A valine in a loop of the DUF2922 domain-containing protein from Anaerococcus lies against CDR1 and CDR2 of the starting nanobody, while CDR3 pairs with a nearby strand of this target. All structures and binding effects described here are computed predictions, and none has been measured.

Target sequence: MKNTNSKKLKLYFKDANNTQRTVTIDQAKDTYKDADVSAAMDKIIESQVLETKKGLINSKARAEVETIEKAALDVIQA

Starting nanobody sequence: QWQLVESGGGLVQAGGSLRLSCTASGFTFSISPMGWYRQTAGNEREWVALISSRGRTSYADSVKGRFTISRDNAKNTVYLQMNSLKPEDTAVYYCTAFAEISEYSEKLYWGQGTPVTVSS

Modelled complex:
Amino acid sequence: MKNTNSKKLKLYFKDANNTQRTVTIDQAKDTYKDADVSAAMDKIIESQVLETKKGLINSKARAEVETIEKAALDVIQA
Amino acid sequence: QWQLVESGGGLVQAGGSLRLSCTASGFTFSISPMGWYRQTAGNEREWVALISSRGRTSYADSVKGRFTISRDNAKNTVYLQMNSLKPEDTAVYYCTAFAEISEYSEKLYWGQGTPVTVSS
């Protein structure tokens, strides 16, 4: 039985209407410096490549590292 | 799911040019923003260029005027034309994609990287 453990970096942005937009990075590193993540989010906003129906994302809401652990159960036996 | 394959890296003299290519496999290339970032041997990371699905571009100040990002949606390919290369451009270059997974949610993908060395 194998357990799996994955880390995702989740970046949450907002547009002018307070609509949230989420960018997820799979295979996240074990550690991040807050300032580096904040700067990367600022670059994404500055680039103007992400938008909602109401306009461009224009602010950072939050960021988090999400760890998901999966443990398989043996439910198939002969 | 997305797979990104970079090519076109190599060794070039300062002042020279290279064109990087990145071919994507996936269903939503035409609506996905794409980009390039690079990582130096000292582990400095820098977003280099980004291109929206409609063709709006953004560049780091360090490469503006020398690098050009473009996309060909028919070939699921994004390019980075690098001109007037400097030794400071030496890095591993990674293709990235913002692939939509649902309304208002994307995954950021990147490839394995293609190394570029600029000799003086």

Numbering is sequential along each chain and follows no antibody scheme. All mutations are in the binder, and each mutant is compared with the template, the best design up to that point.

The first mutant combines S53Y in CDR2 with E106L in CDR3. Ser53 has no stable partner, whereas Glu106 forms a salt bridge with target Arg21 and backbone hydrogen bonds with target Thr22 and Thr24. The mutant ranks better and becomes the template. Tyr53 rests against target Glu51 and Thr52, and Leu106 keeps the backbone bonds while contacting target Val23 and Thr52. The added packing probably outweighs the lost salt bridge, although neither mutation can be credited alone.

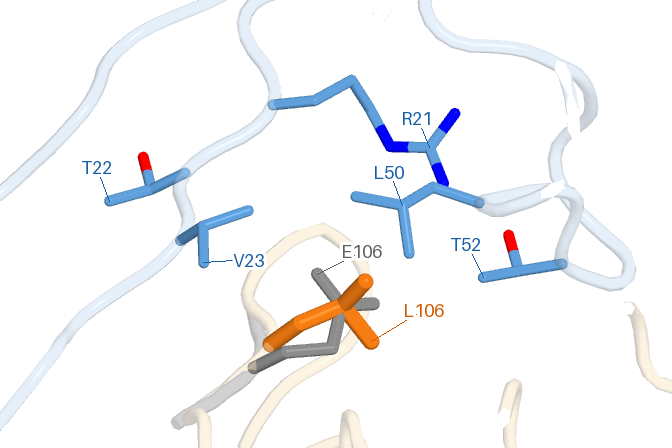
E106L near target Arg21, Val23 and Thr52, with the old side chain in gray, the new one in orange and target residues in blue. In every panel, a dashed line is a polar contact in that particular model; the text counts only contacts that most of the models share.

Y53Q and R56L together replace the tyrosine lying on target Glu51 and Thr52 and a CDR2 arginine that contacts and hydrogen-bonds to target Gln48. The predicted effect is negative. Gln53 reaches Glu51 but not Thr52, and Leu56 touches Gln48 without the hydrogen bond. Either loss could be responsible.

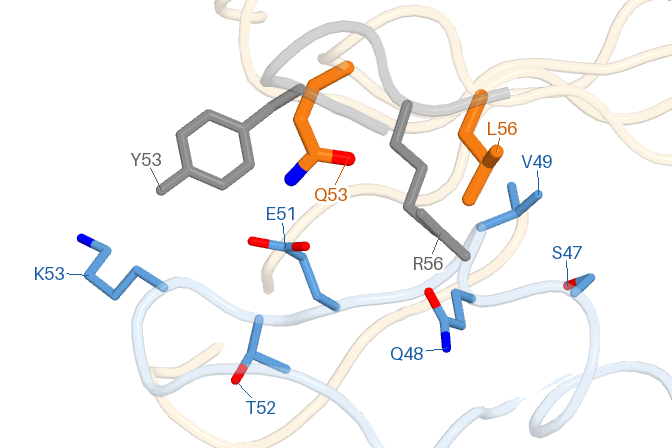
R56L and Y53Q beside target Gln48, Glu51 and Thr52.

R56N alone shortens the side chain bonded to target Gln48. This mutant ranks worse. Asn56 only grazes target Ser47, Gln48 and Val49, which suggests that a polar group here also needs the reach of arginine.

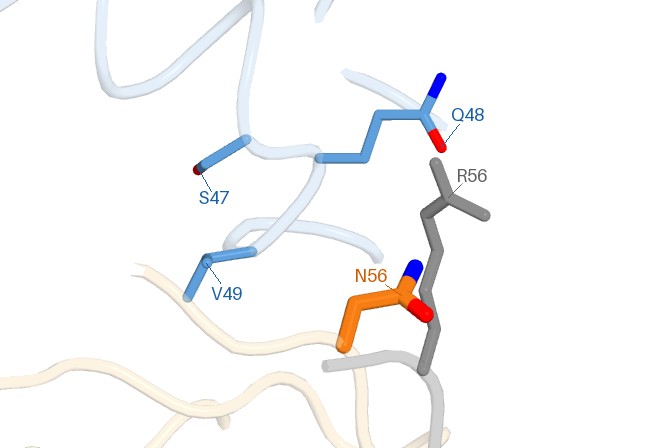
R56N with target Ser47, Gln48 and Val49.

S52D and E103A alter CDR2 Ser52, which lies against target Val49, and CDR3 Glu103, which forms a salt bridge with target Lys54. The pair ranks below the template. Asp52 still contacts the valine, but Ala103 hardly reaches the lysine. The cost may come from the missing ion pair, from a charge beside a nonpolar side chain, or from both.

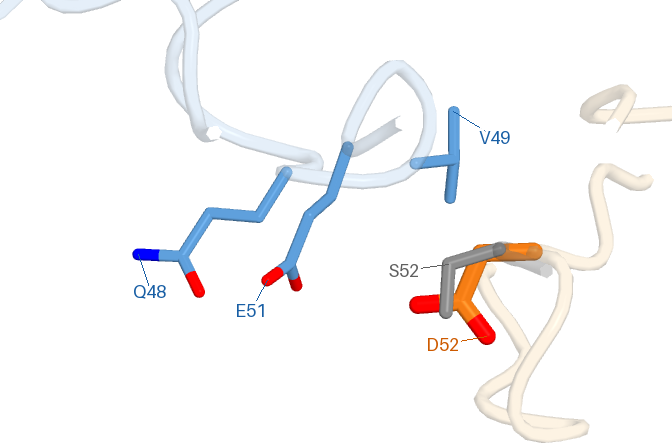
S52D near target Gln48, Val49 and Glu51.

In CDR2, R54L replaces an arginine that contacts target Glu51 and pairs with its charge. The ranking is essentially unchanged, and the template is kept. Leu54 preserves the contact without the salt bridge, so that ion pair appears to contribute little.

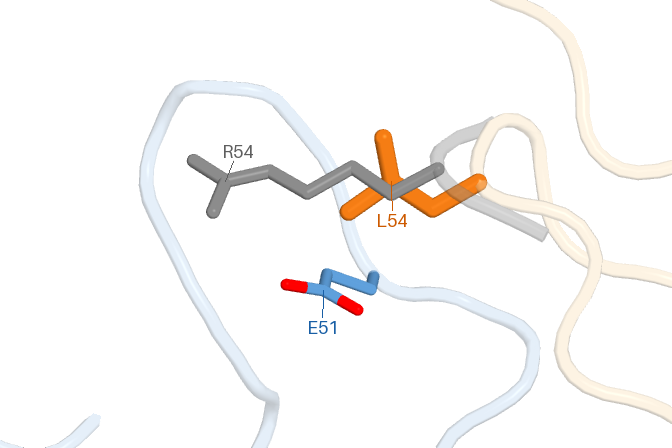
R54L beside target Glu51.

Y104W enlarges a CDR3 residue that lies against target Thr19, Arg21 and Lys54 and shares a backbone hydrogen bond with target Thr22. Its predicted effect is negative. Trp104 retains all of these interactions, so the contacts do not explain the result.

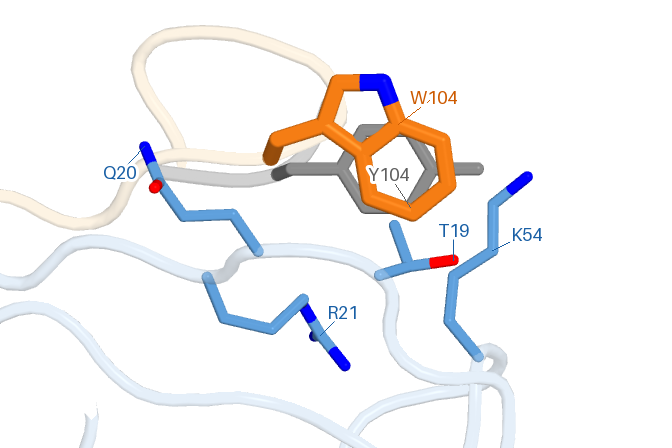
Y104W among target Thr19, Arg21 and Lys54.

S52D is next paired with R56L, changing the serine on target Val49 and the arginine bonded to target Gln48. The combination ranks worse. Both new residues touch the same partners, but the hydrogen bond is gone. This fits the earlier replacements of Arg56, although the aspartate may share the blame.

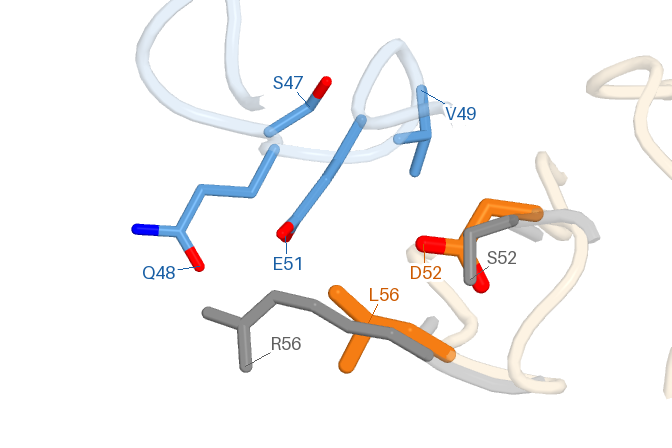
R56L and S52D with target Gln48, Val49 and Glu51.

P33F puts an aromatic ring in place of the CDR1 proline that contacts target Leu50. The mutant ranks far worse. Phe33 touches target Val49 and Leu50, but binder Tyr53 loses target Thr52 and binder Tyr104 loses target Lys54. The bulky ring may push the surfaces apart, or CDR1 may need the rigidity of proline.

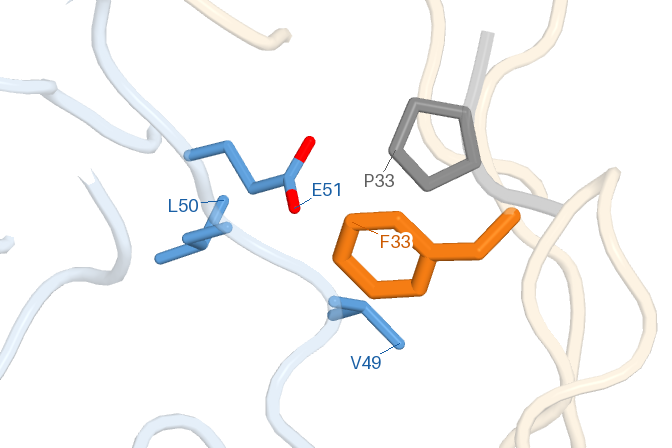
P33F against target Val49, Leu50 and Glu51.

F98Q and Y104G both replace aromatic residues in CDR3. Phe98 sits on target Val23 and Leu50, and Tyr104 on target Thr19, Arg21 and Lys54. The predicted effect is strongly negative. The complex cannot be modelled reliably, so no new contacts can be assigned. Loss of aromatic packing is a plausible cause, but the share of each ring is unknown.

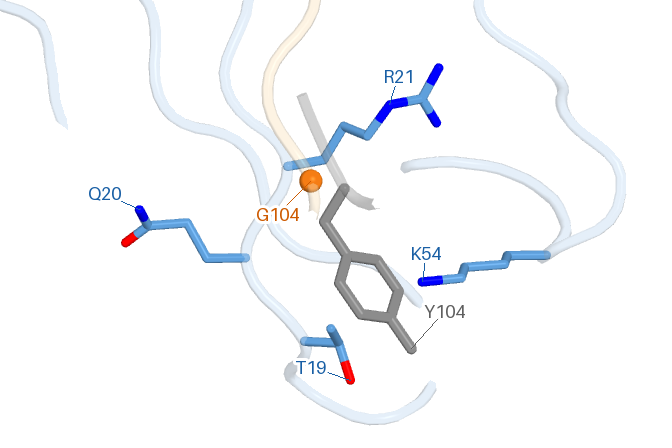
Y104G near target Thr19, Arg21 and Lys54.

T57V changes a CDR2 threonine that only brushes target Val49. The mutant ranks about level with the template and is not adopted. Val57 makes no persistent target contact, consistent with a peripheral position.

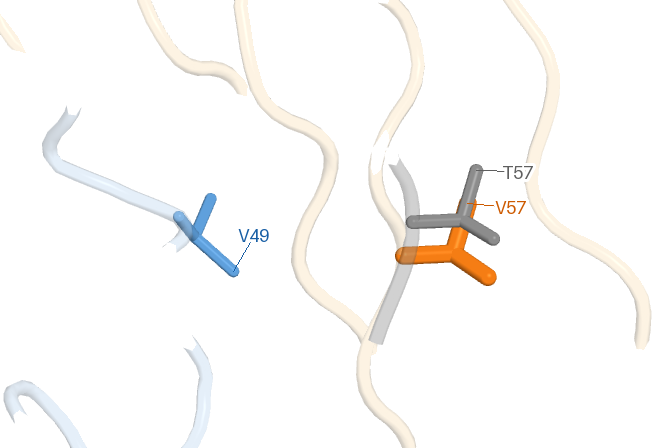
T57V and target Val49.

R54K and T57F vary the arginine paired with target Glu51 and the threonine at the edge of target Val49. The predicted effect is neutral, and neither is carried forward. Lys54 keeps the salt bridge, while Phe57 scarcely meets the valine despite its size. Both positions seem tolerant of substitution.

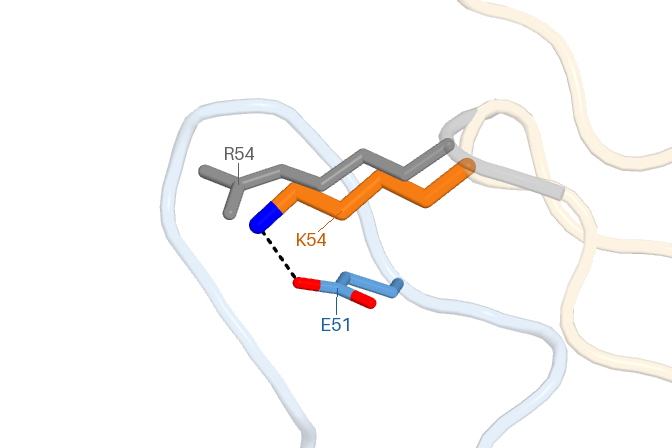
R54K next to target Glu51.

L108N makes a CDR3 position polar where the leucine contacts target Ile25 and shares a backbone hydrogen bond with target Thr24. The mutant ranks better and is the new template. Asn108 keeps both interactions and adds a hydrogen bond to the backbone of target Asp26. In the binder framework, Glu44 gains a hydrogen bond to the backbone of target Asp30 and Arg45 gains one to target Gln27, while Trp110 leaves target Ile25. The small amide probably helps by extending hydrogen bonding along the strand.

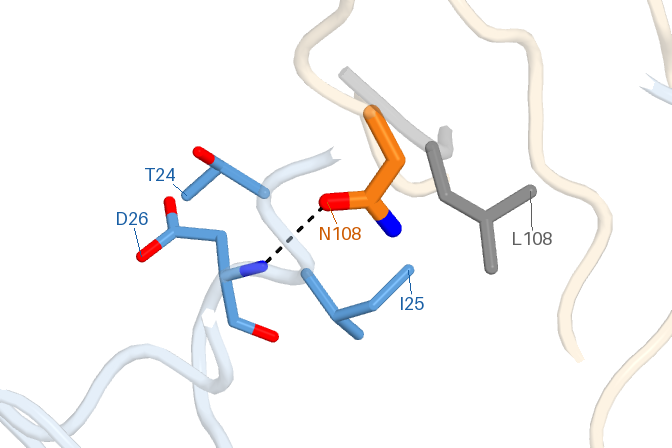
L108N along target Thr24, Ile25 and Asp26.

L50I moves the branch point of the binder's own Leu50, a CDR2 residue resting on target Val49. The ranking hardly moves, and leucine is retained. Ile50 makes the same contact, so either aliphatic shape appears to serve.

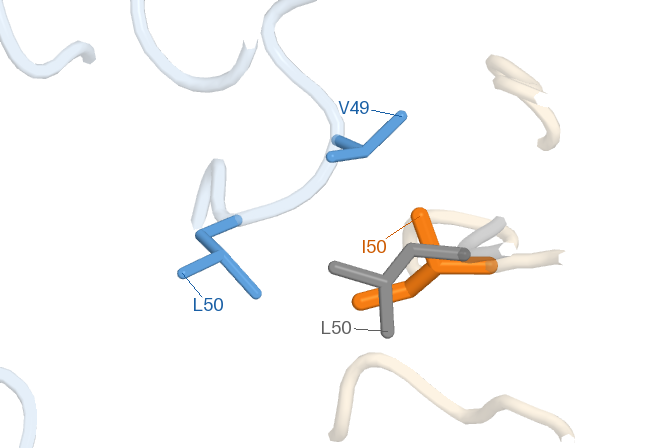
L50I facing target Val49 and Leu50.

S58L enlarges a CDR2 serine that lies just within reach of target Lys43, Ser47 and Val49. The predicted effect is positive, and the mutation joins the template. Leu58 packs against these residues, although binder Trp47 loses its contact with target Lys43. The leucine likely fills space where the target helix meets the loop. Binder Lys64 also no longer lies near target Lys43, which may ease repulsion.

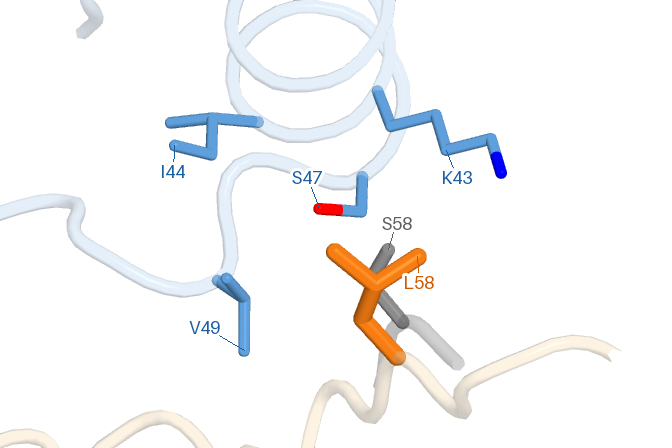
S58L with target Lys43, Ile44, Ser47 and Val49.

N108Y replaces the asparagine that touches target Ile25 and bonds to the backbone of target Thr24 and Asp26. The result ranks worse. Tyr108 keeps the Thr24 and Ile25 interactions but not the Asp26 bond, and binder Glu44 parts from target Lys29 and Asp30. New contacts elsewhere evidently do not compensate. Leucine and tyrosine both lack the Asp26 bond, supporting it as a reason for the advantage of asparagine.

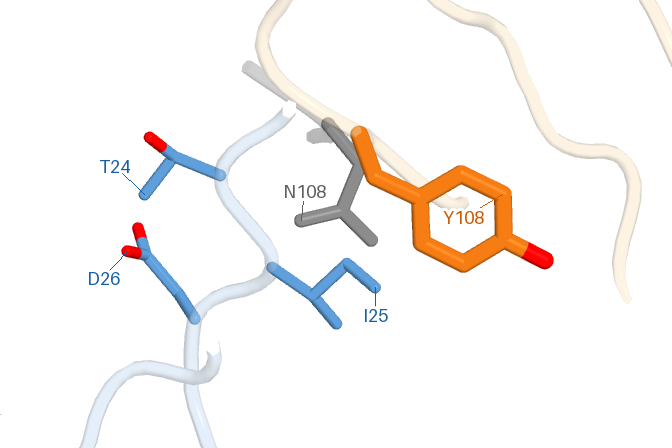
N108Y beside target Thr24, Ile25 and Asp26.

K107L neutralizes a CDR3 lysine that contacts target Thr24, forms a salt bridge with target Asp26 and sits near the like charge of target Lys8. The predicted effect is negative. Leu107 touches only Thr24. Binder Asn108 and Trp110 lose their hydrogen bonds to the Asp26 backbone, and binder Arg45 loses its bond to target Gln27. The salt bridge may therefore steady this whole polar network, outweighing any repulsion from Lys8.

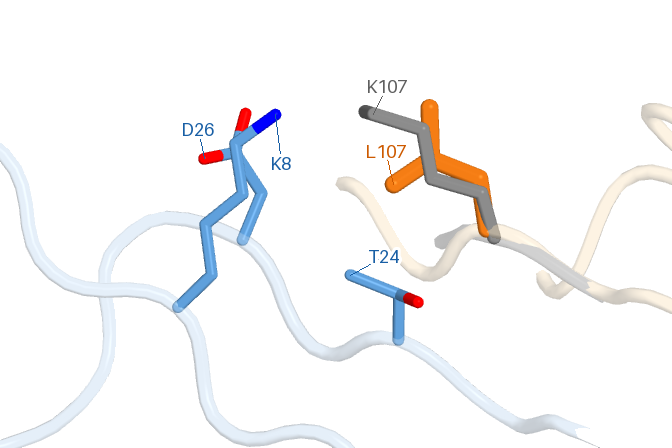
K107L near target Lys8, Thr24 and Asp26.

The best design carries S53Y, S58L, E106L and L108N. It ranks far better than the starting nanobody, and its interface is predicted with moderate confidence.

Final nanobody sequence: QWQLVESGGGLVQAGGSLRLSCTASGFTFSISPMGWYRQTAGNEREWVALISYRGRTLYADSVKGRFTISRDNAKNTVYLQMNSLKPEDTAVYYCTAFAEISEYSLKNYWGQGTPVTVSS

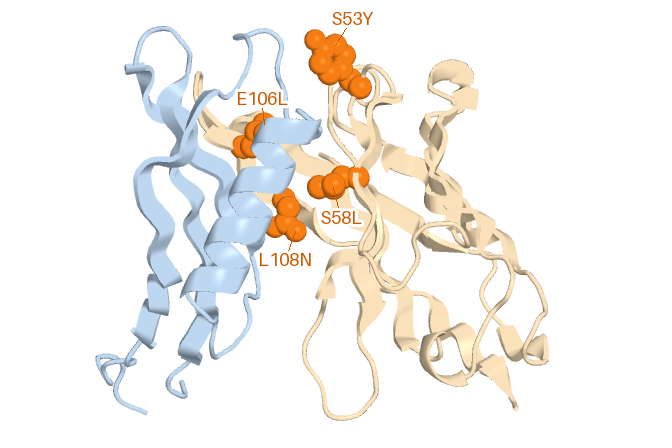
The final complex, with the target in pale blue, the binder in pale orange and the side chains that differ from the start as orange spheres.

For this target, the predictions favor a CDR3 that pairs its backbone with target Thr22 and Thr24 and covers the adjoining surface with Phe98, Tyr104 and Leu106. Toward the end of the strand the preference turns polar, with binder Lys107 meeting the charge of target Asp26 and binder Asn108 bonding to its backbone. Along the target loop and helix, the favored binder has a compact Pro33, an aliphatic residue at 50, a long polar Arg56 and a hydrophobic Leu58. Binder Ser52, Tyr53 and Glu103 also belong to this arrangement, although they, like Phe98 and Leu106, are tested only in combined mutations. Binder positions 54 and 57 accept the substitutions tried. The predictions disfavor tryptophan at 104, leucine at 107, and leucine or tyrosine at 108, and they weigh most heavily against phenylalanine at 33 and the joint removal of the rings at 98 and 104.